# Reading mutations at a minibinder interface with flavin reductase

Our target is flavin reductase from Amycolatopsis.

Target sequence: MPIDENEFRTLFAAVPATVAVVTAVDLRGRPHGLTSTTICALAKDPPLLAVSVDERSNTLRAIREAGGFAVNFLAGGRDLLAGAFATKSPDKFAGLRIRPSAAGRGAPILVDDCFAHAECVVWQEVKAGDHALVLGRIEATARYPGKPLLYHDRGFLTATTSTLGVH

Starting minibinder: MSRAERKVRRALRELREELRELKEEAKERGLDREEERRLFKKYYALFAEAYELLPEEVSREIVEELYEIIREYER

Structure prediction before any mutation:
């Protein structure tokens, strides 16, 4: 028998992950976004990433409508922003500086809150249980100052460098 | 050309000019973040109007122009 839902959550809570906000715009010009810890560097040629998105999310609907999206890799200190985009509250973008993505079919870029972003067009979508696996061809990227926000054991961390002693 | 298309195309030209002006003023006075937010709100409203008011072929053309306006702004 496969593991149950609680075992699944327990396993992945223990695995450290980068924290991103996946964004898109729908055909009514409304921005959407959701917090994701499932971003995967998939391929170099073509340059692909993958993200797992709940089938019922409004963000997936916007991705399908626009044919594009952005991945906003959050910098440290953005715990509250990450929490806000993990809920269905309205006006998540209020107070944020956003810029529309040309390469990502209008997807909002969170210009002040990332250490990096990727602008994508949809390459392929694969149905996987209660989620869609969205493959995006990366059309543009940028890096910004800041250390990555991480998620581990239901808590947020900022990445730090550690050194193993030889002595 | 329909009246709706003329309205949308006029708004497109105005947005392009406003974003160019914002960028030029930013060189001397720093970026006016509140004006930038206002103009990108107009961007998304125009994106929506194109799809709501115009035939699909025309709305795709307008949206491609909107993408180009952002590319110009990013330069």
């Amino acid at each position: 028998m496969p593991i149950d839902e609680n075992e699944f959550r327990t396993l992945f809570a223990a695995v450290p992950a980068t924290v991103a906000v996946v964004t898109a715009v729908d055909l009514r010009g409304r921005p959407h976004g959701l917090t994701s810890t499932t971003i995967c560097a998939l391929a170099k040629d073509p340059p692909l990433l993958a993200v797992s998105v709940d089938e019922r999310s409004n963000t997936l609907r916007a991705i399908r409508e626009a044919g594009g999206f952005a991945v906003n890799f959050l910098a440290g200190g953005r715990d509250l922003l990450a929490g806000a985009f993990a809920t269905k509250s309205p006006d998540k973008f209020a107070g944020l500086r956003i810029r529309p993505s040309a390469a990502g079919r209008g997807a909002p870029i969170l210009v002040d809150d990332c250490f990096a972003h990727a602008e994508c067009v949809v390459w392929q979508e694969v149905k996987a249980g209660d989620h869609a696996l969205v493959l995006g061809r990366i059309e543009a990227t940028a890096r910004y100052p800041g250390k990555p926000l991480l998620y581990h054991d239901r808590g947020f961390l900022t990445a730090t460098t550690s050194t193993l002693g030889v002595h | 050309m329909s009246r709706a298309e003329r309205k949308v195309r006029r708004a497109l030209r105005e947005l392009r000019e406003e974003l160019r002006e914002l960028k030029e003023e930013a060189k001397e006075r720093g970026l006016d973040r509140e004006e930038e937010r206002r103009l990108f709100k107009k961007y998304y409203a125009l994106f929506a109007e194109a799809y709501e008011l115009l035939p699909e072929e025309v709305s795709r053309e307008i949206v491609e122009e909107l993408y180009e306006i952002i590319r110009e702004y990013e330069r």

Every structure here is a model, and every verdict on binding is a prediction drawn from the modeled interface, not a measurement.

## Step 1: R33E, Y67L and E74V

The bottom line on R33E, Y67L and E74V is poorer predicted binding. On the binder's second helix, R33 forms a salt bridge with target D112 while sitting near the similarly charged target R97. Glutamate reverses that arrangement, pairing with R97 but facing D112.

On the third helix, L67 keeps the tyrosine's contacts with target A102 and R105, while V74 still touches target R99 but cannot form the glutamate's salt bridge. Elsewhere, binder E64 pairs with target R105, and binder F47 takes over from Y44 against target G29. We can't assign the loss to any single mutation. The starting design remains our template, the best design so far, on which the next step builds.

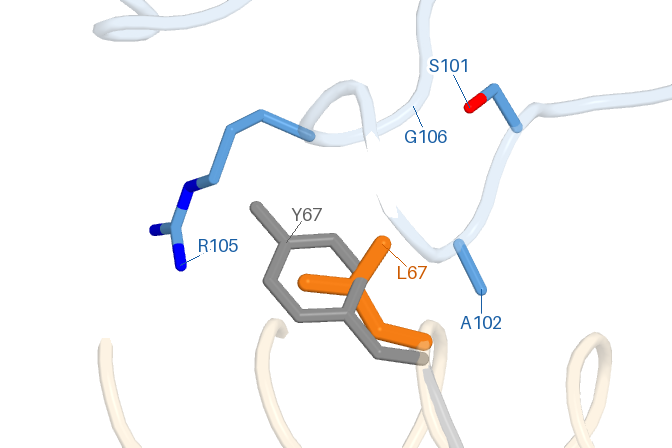
Y67L beside target S101, A102, R105 and G106, with the old side chain in gray, the new one in orange and target residues in blue. Dashes in these pictures mark polar contacts in a single prediction; a bond that most other predictions lack is treated as absent in the text.

## Step 2: I70V

I70V leaves the binder's predicted affinity about where it was. This third-helix isoleucine rests against target P100 and A102, and valine, one carbon smaller, reaches both. That carbon seems to add little, and we keep the template.

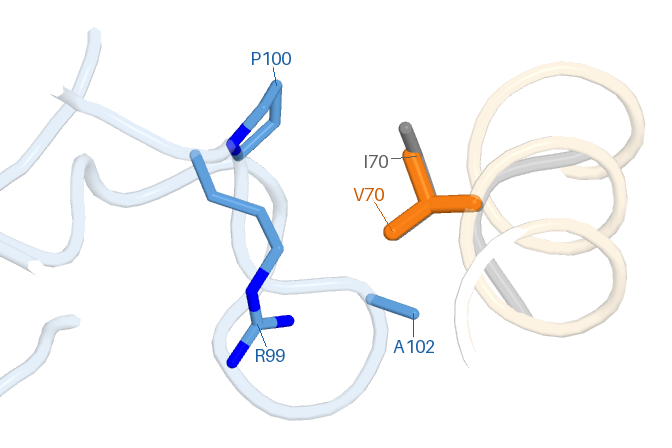
I70V with target R99, P100 and A102.

## Step 3: A48F

Variant A48F behaves in the model as a severely compromised binder. A48, on the second helix, lies against R28 in a target loop, and phenylalanine touches the same residue. The contacts alone don't explain the drop, though a large ring may be hard to fit where a methyl group sat. We keep alanine.

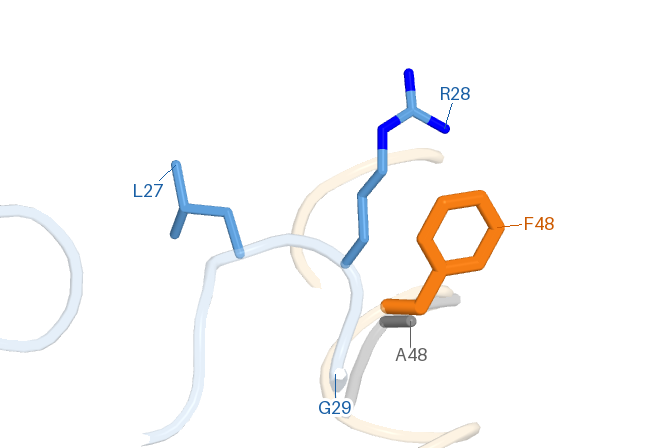
A48F with target L27, R28 and G29.

## Step 4: E36F, Y44L and Y67W

For E36F, Y44L and Y67W, the bottom line is far poorer predicted binding. The model can't place this variant reliably, so we can only consider what the template gives up. Binder E36 pairs with target R97, which takes a negative charge that phenylalanine lacks. Binder Y44 lies against target V25, G29 and P100 and hydrogen-bonds to the backbone of G106, a bond leucine's side chain cannot make. Tryptophan also adds bulk where Y67 meets target A102 and R105. Any of these could contribute, and none goes forward.

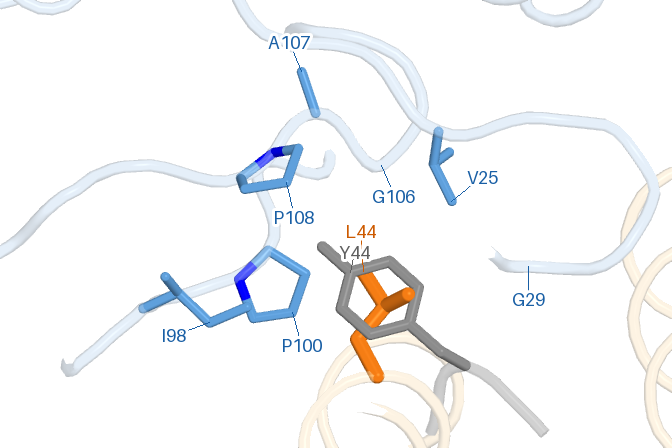
Y44L with target V25, G29, I98, P100 and G106 to P108.

## Step 5: E36N, R37N and E74Q

E36N, R37N and E74Q leave us with a much weaker predicted binder, and its position on the target is uncertain. In the template, E36 and E74 form salt bridges with target R97 and R99 respectively, while R37 only grazes target L96. Amides can hydrogen-bond but carry no charge, so neutralizing the glutamates is a plausible cause, although this step can't separate the mutations. The template stands.

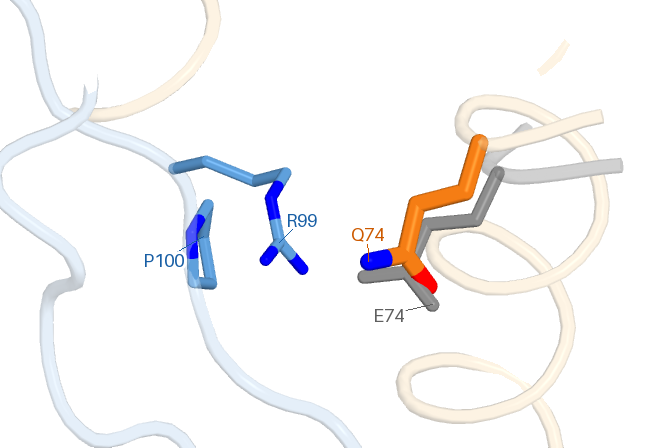
E74Q with target R99 and P100.

## Step 6: Y51H

Variant Y51H behaves as a greatly improved binder in the prediction. Position 51, on the second helix, touches L27 in a target loop both before and after the mutation. Perhaps the smaller ring sits more comfortably against that leucine, but the contacts give no clear reason for so large a gain. This variant becomes the template.

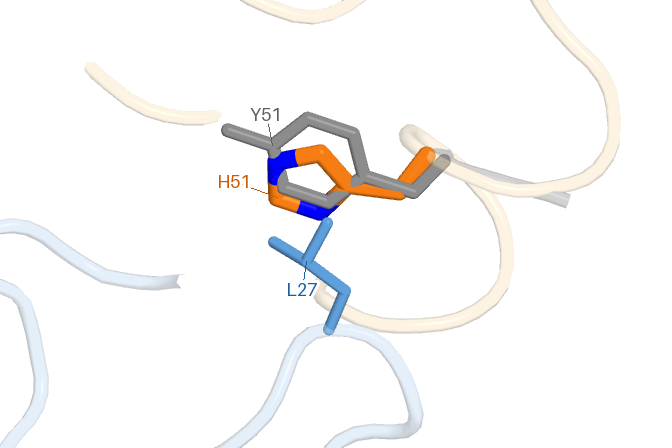
Y51H with target L27.

## Step 7: R33P, A48I and E74M

The bottom line on R33P, A48I and E74M is a steep fall in predicted binding, with no trustworthy model of the complex. Proline removes the charge that pairs with target D112 and may disturb the start of the second helix. Isoleucine puts a branched side chain beside target R28. Methionine cannot form a salt bridge with target R99, though it also removes a negative charge near target E119. With several suspects and no way to choose, we keep the template.

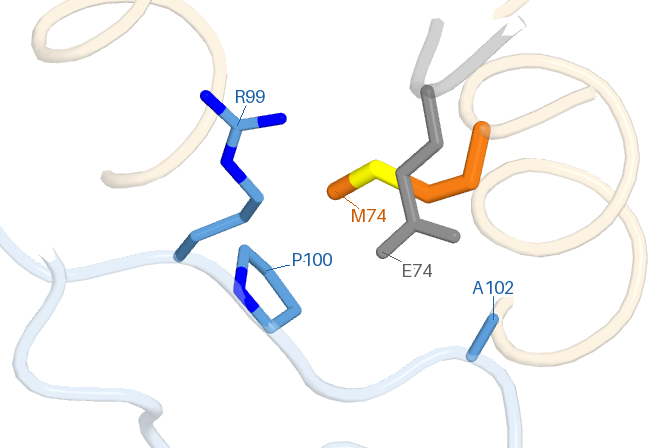
E74M with target R99, P100 and A102.

## Step 8: Y43F

Y43F leaves the binder stronger, according to the model. This second-helix ring rests on target P100, and it stays there when the hydroxyl goes. Aromatic rings make good partners for proline, and the tyrosine's hydroxyl has no hydrogen bond to the target, so we might infer that a less polar ring suits this spot. F43 joins H51 in the template.

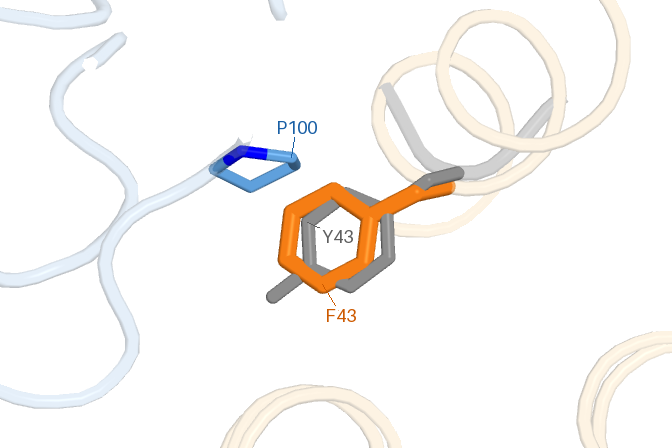
Y43F with target P100.

## Step 9: Y44N

Variant Y44N behaves as a badly compromised binder in the prediction, and the model finds no dependable placement for it. Here we have binder position 44 in isolation. Tyrosine spans target V25, G29 and P100 while hydrogen-bonding to the G106 backbone. Asparagine can hydrogen-bond too, but probably lacks the reach and the broad nonpolar face to do this job. Y44 stays.

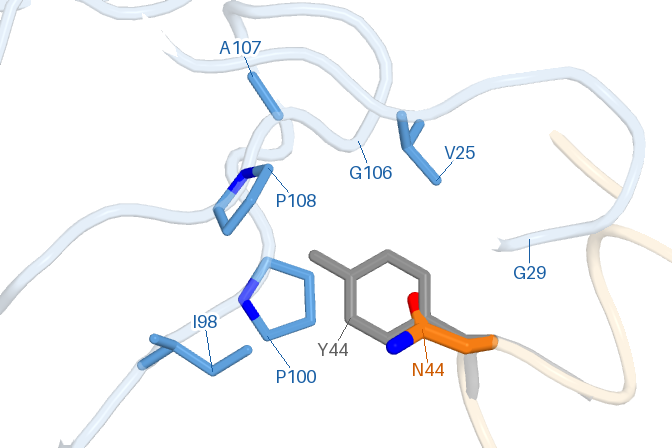
Y44N laid onto the earlier design's pose, with target V25, G29, I98, P100 and G106 to P108.

## Step 10: I70V

The bottom line on I70V, now in the updated template, is essentially unaffected predicted binding. This time valine keeps target P100 but loses touch with A102. That suggests the binder depends little on reaching A102 from here. We stay with isoleucine.

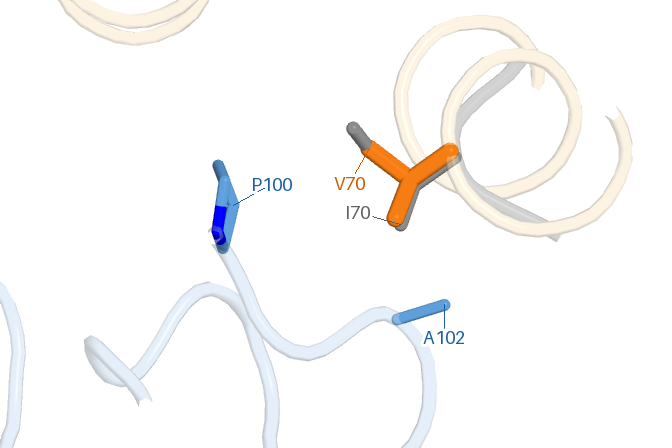
I70V with target P100 and A102.

## Step 11: R33K, F47V and I70V

R33K, F47V and I70V leave the binder far weaker in the model. Lysine preserves the salt bridge with target D112 and adds contact with R97. On the second helix, F47 covers target V25 and L27, whereas valine gives up both and merely brushes G29. V70 again loses target A102, while binder Y67 gains contact with target G106 and a hydrogen bond to the R105 backbone.

Since I70V alone makes little difference and R33K keeps its charge, uncovering that hydrophobic patch is the likeliest cause, though F47V isn't tested by itself. We keep the template.

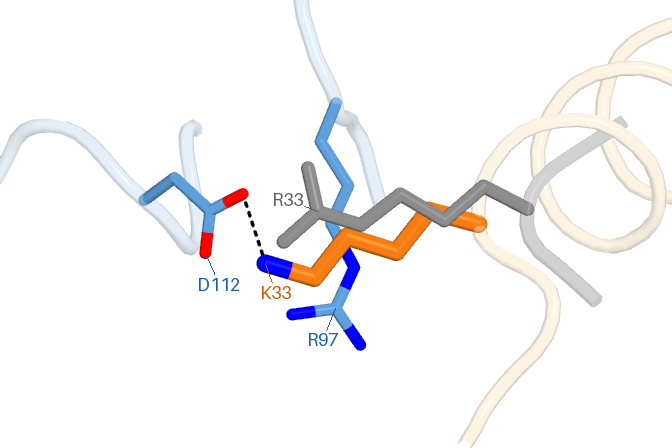
R33K with target R97 and D112.

## Step 12: A48L

Variant A48L behaves as a much poorer binder in the prediction. Leucine touches target R28 just as alanine does, and binder E52 even gains a salt bridge with that arginine. Notice that an added contact doesn't guarantee a better result. Together with A48F, this suggests that position 48 has little room for bulk. The mutation is dropped.

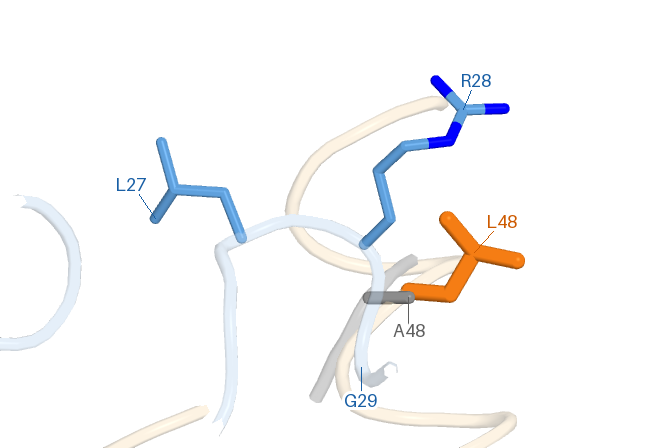
A48L with target L27, R28 and G29.

## Step 13: R33K, F43W and A48G

For R33K, F43W and A48G, the bottom line is improved predicted binding. K33 keeps the salt bridge with target D112 and lies against R97, despite their shared positive charge. The larger ring of W43 holds target P100 and extends to G106. G48 only skims target L27, R28 and G29, while binder E52, a helical turn away, now rests against R28 and forms a salt bridge with it.

The wider aromatic contact is an appealing explanation, but these mutations arrive together and share the credit. All three enter the template.

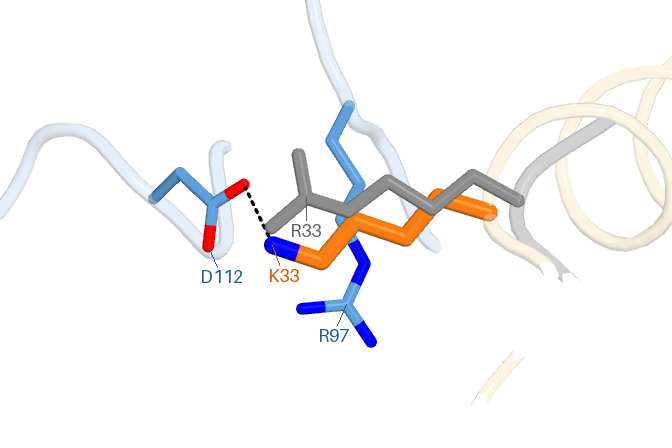
R33K with target R97 and D112.

## Step 14: Y44M, F47L and E74I

Y44M, F47L and E74I leave a far weaker predicted binder that the model cannot dock with any certainty. The template loses the rings covering target V25, L27, G29 and P100, along with the groups that bond to the G106 backbone and pair with R99. All the replacements are hydrophobic, so hydrophobicity alone seems insufficient here. We can't apportion the damage, and we keep none of them.

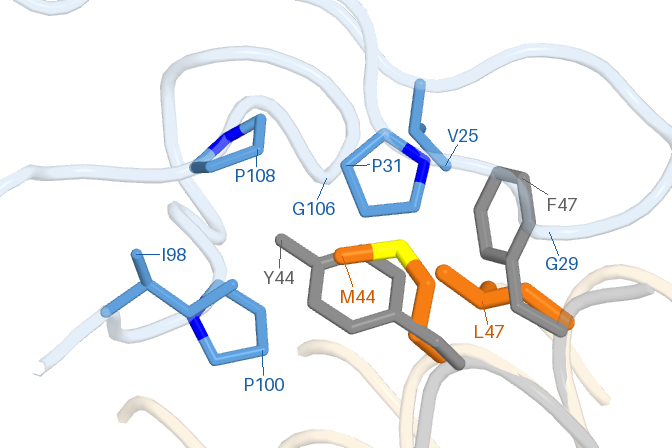
Y44M and F47L laid onto the earlier design's pose, with target V25, G29, P31, I98, P100, G106 and P108.

## Step 15: I70M

Variant I70M behaves in the model much like the template. The flexible methionine keeps target P100 and trades A102 for R99. As with valine, a different nonpolar shape seems acceptable as long as it meets the proline. With no clear gain, I70 stays.

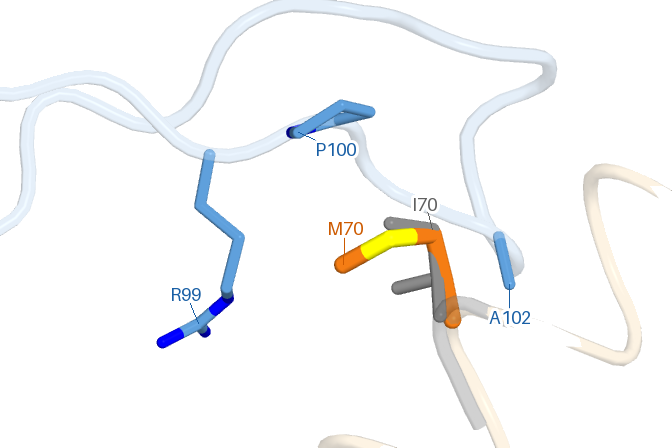
I70M with target R99, P100 and A102.

## Step 16: E36I

The bottom line on E36I is much poorer predicted binding, with no reliable pose for the complex. Isoleucine cannot replace the salt bridge between binder E36 and target R97. Because this mutation comes alone, we have better grounds to infer that the charge matters, which also fits the losses in the variants carrying E36F and E36N. We keep glutamate.

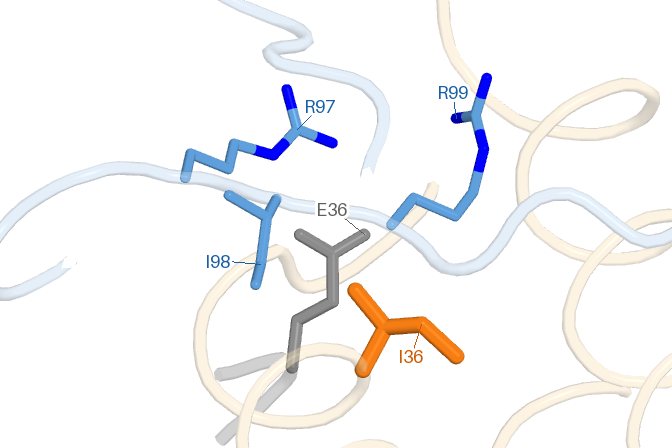
E36I laid onto the earlier design's pose, with target R97, I98 and R99.

## Step 17: G48A

G48A leaves us with an about equally good binder, as modeled. The restored methyl group touches target R28, while binder E52 loses its close packing with that arginine. Either small residue seems to serve, suggesting that the gain in step 13 owes more to R33K, F43W or both. The template retains glycine.

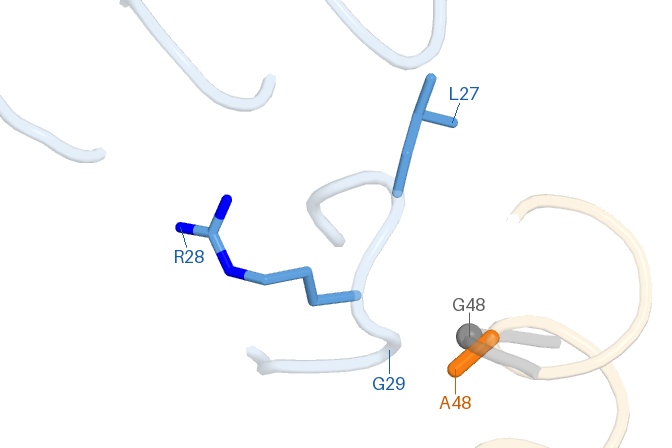
G48A with target L27, R28 and G29.

## Step 18: R37N

Variant R37N behaves as roughly the template's equal in the prediction. On the second helix, R37 has only glancing contact with target G95 and L96. Asparagine adds a hydrogen bond to the L96 backbone, while binder E52 again loses its packing with target R28. The new bond brings no clear net benefit, so R37 stays. In hindsight, this points toward the glutamate mutations as the trouble in step 5, though that was a different template.

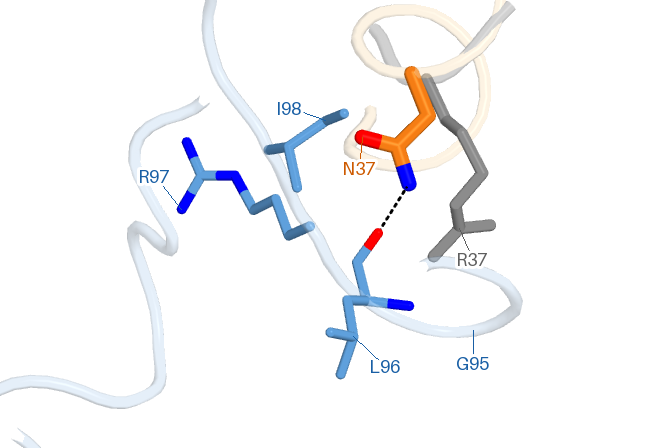
R37N with target G95, L96, R97 and I98.

## The final design and what this target wants

Our best design is the one from step 13. It differs from the start by R33K, Y43W, A48G and Y51H, is predicted to bind far better, and has a confidently modeled interface.

Final sequence: MSRAERKVRRALRELREELRELKEEAKERGLDKEEERRLFKKWYALFGEAHELLPEEVSREIVEELYEIIREYER

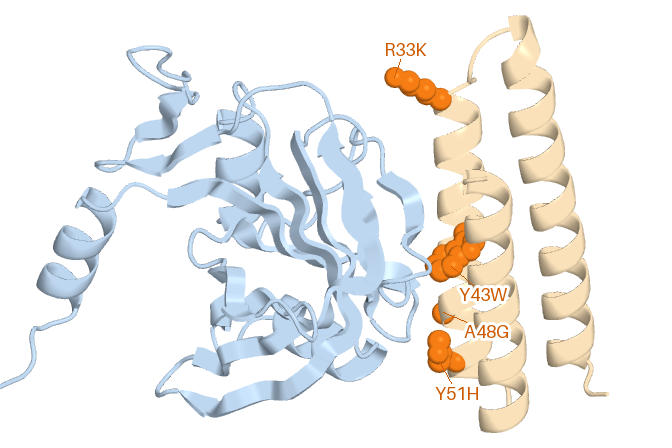
The whole final complex, with the target in pale blue, the binder in pale orange and side chains that differ from the start as orange spheres.

So what do the predictions favor? First, an aromatic face on the binder's second helix. F40 meets target R99 and P100, although it is never varied. Position 43 covers P100, where phenylalanine beats tyrosine and tryptophan is part of a further gain. Y44 combines broad packing with a hydrogen bond to the target's G106 backbone, and F47 covers target V25 and L27, though our evidence for F47 comes only from combined mutations.

Second, they favor complementary charges around that face. The clearest case is binder E36 opposite target R97. Binder E74 with target R99, K33 with target D112 and E52 with target R28 follow the same pattern, but none is tested alone.

Third, they favor modest size along the target's L27 and R28 loop: histidine over tyrosine at binder position 51, and glycine or alanine at 48. There is more freedom at 70, which accepts isoleucine, valine or methionine, and at 37, which accepts arginine or asparagine.

The changes these predictions warn against are adding bulk at 48, removing the acid at 36, and replacing the rings at 44 and probably 47 with smaller side chains.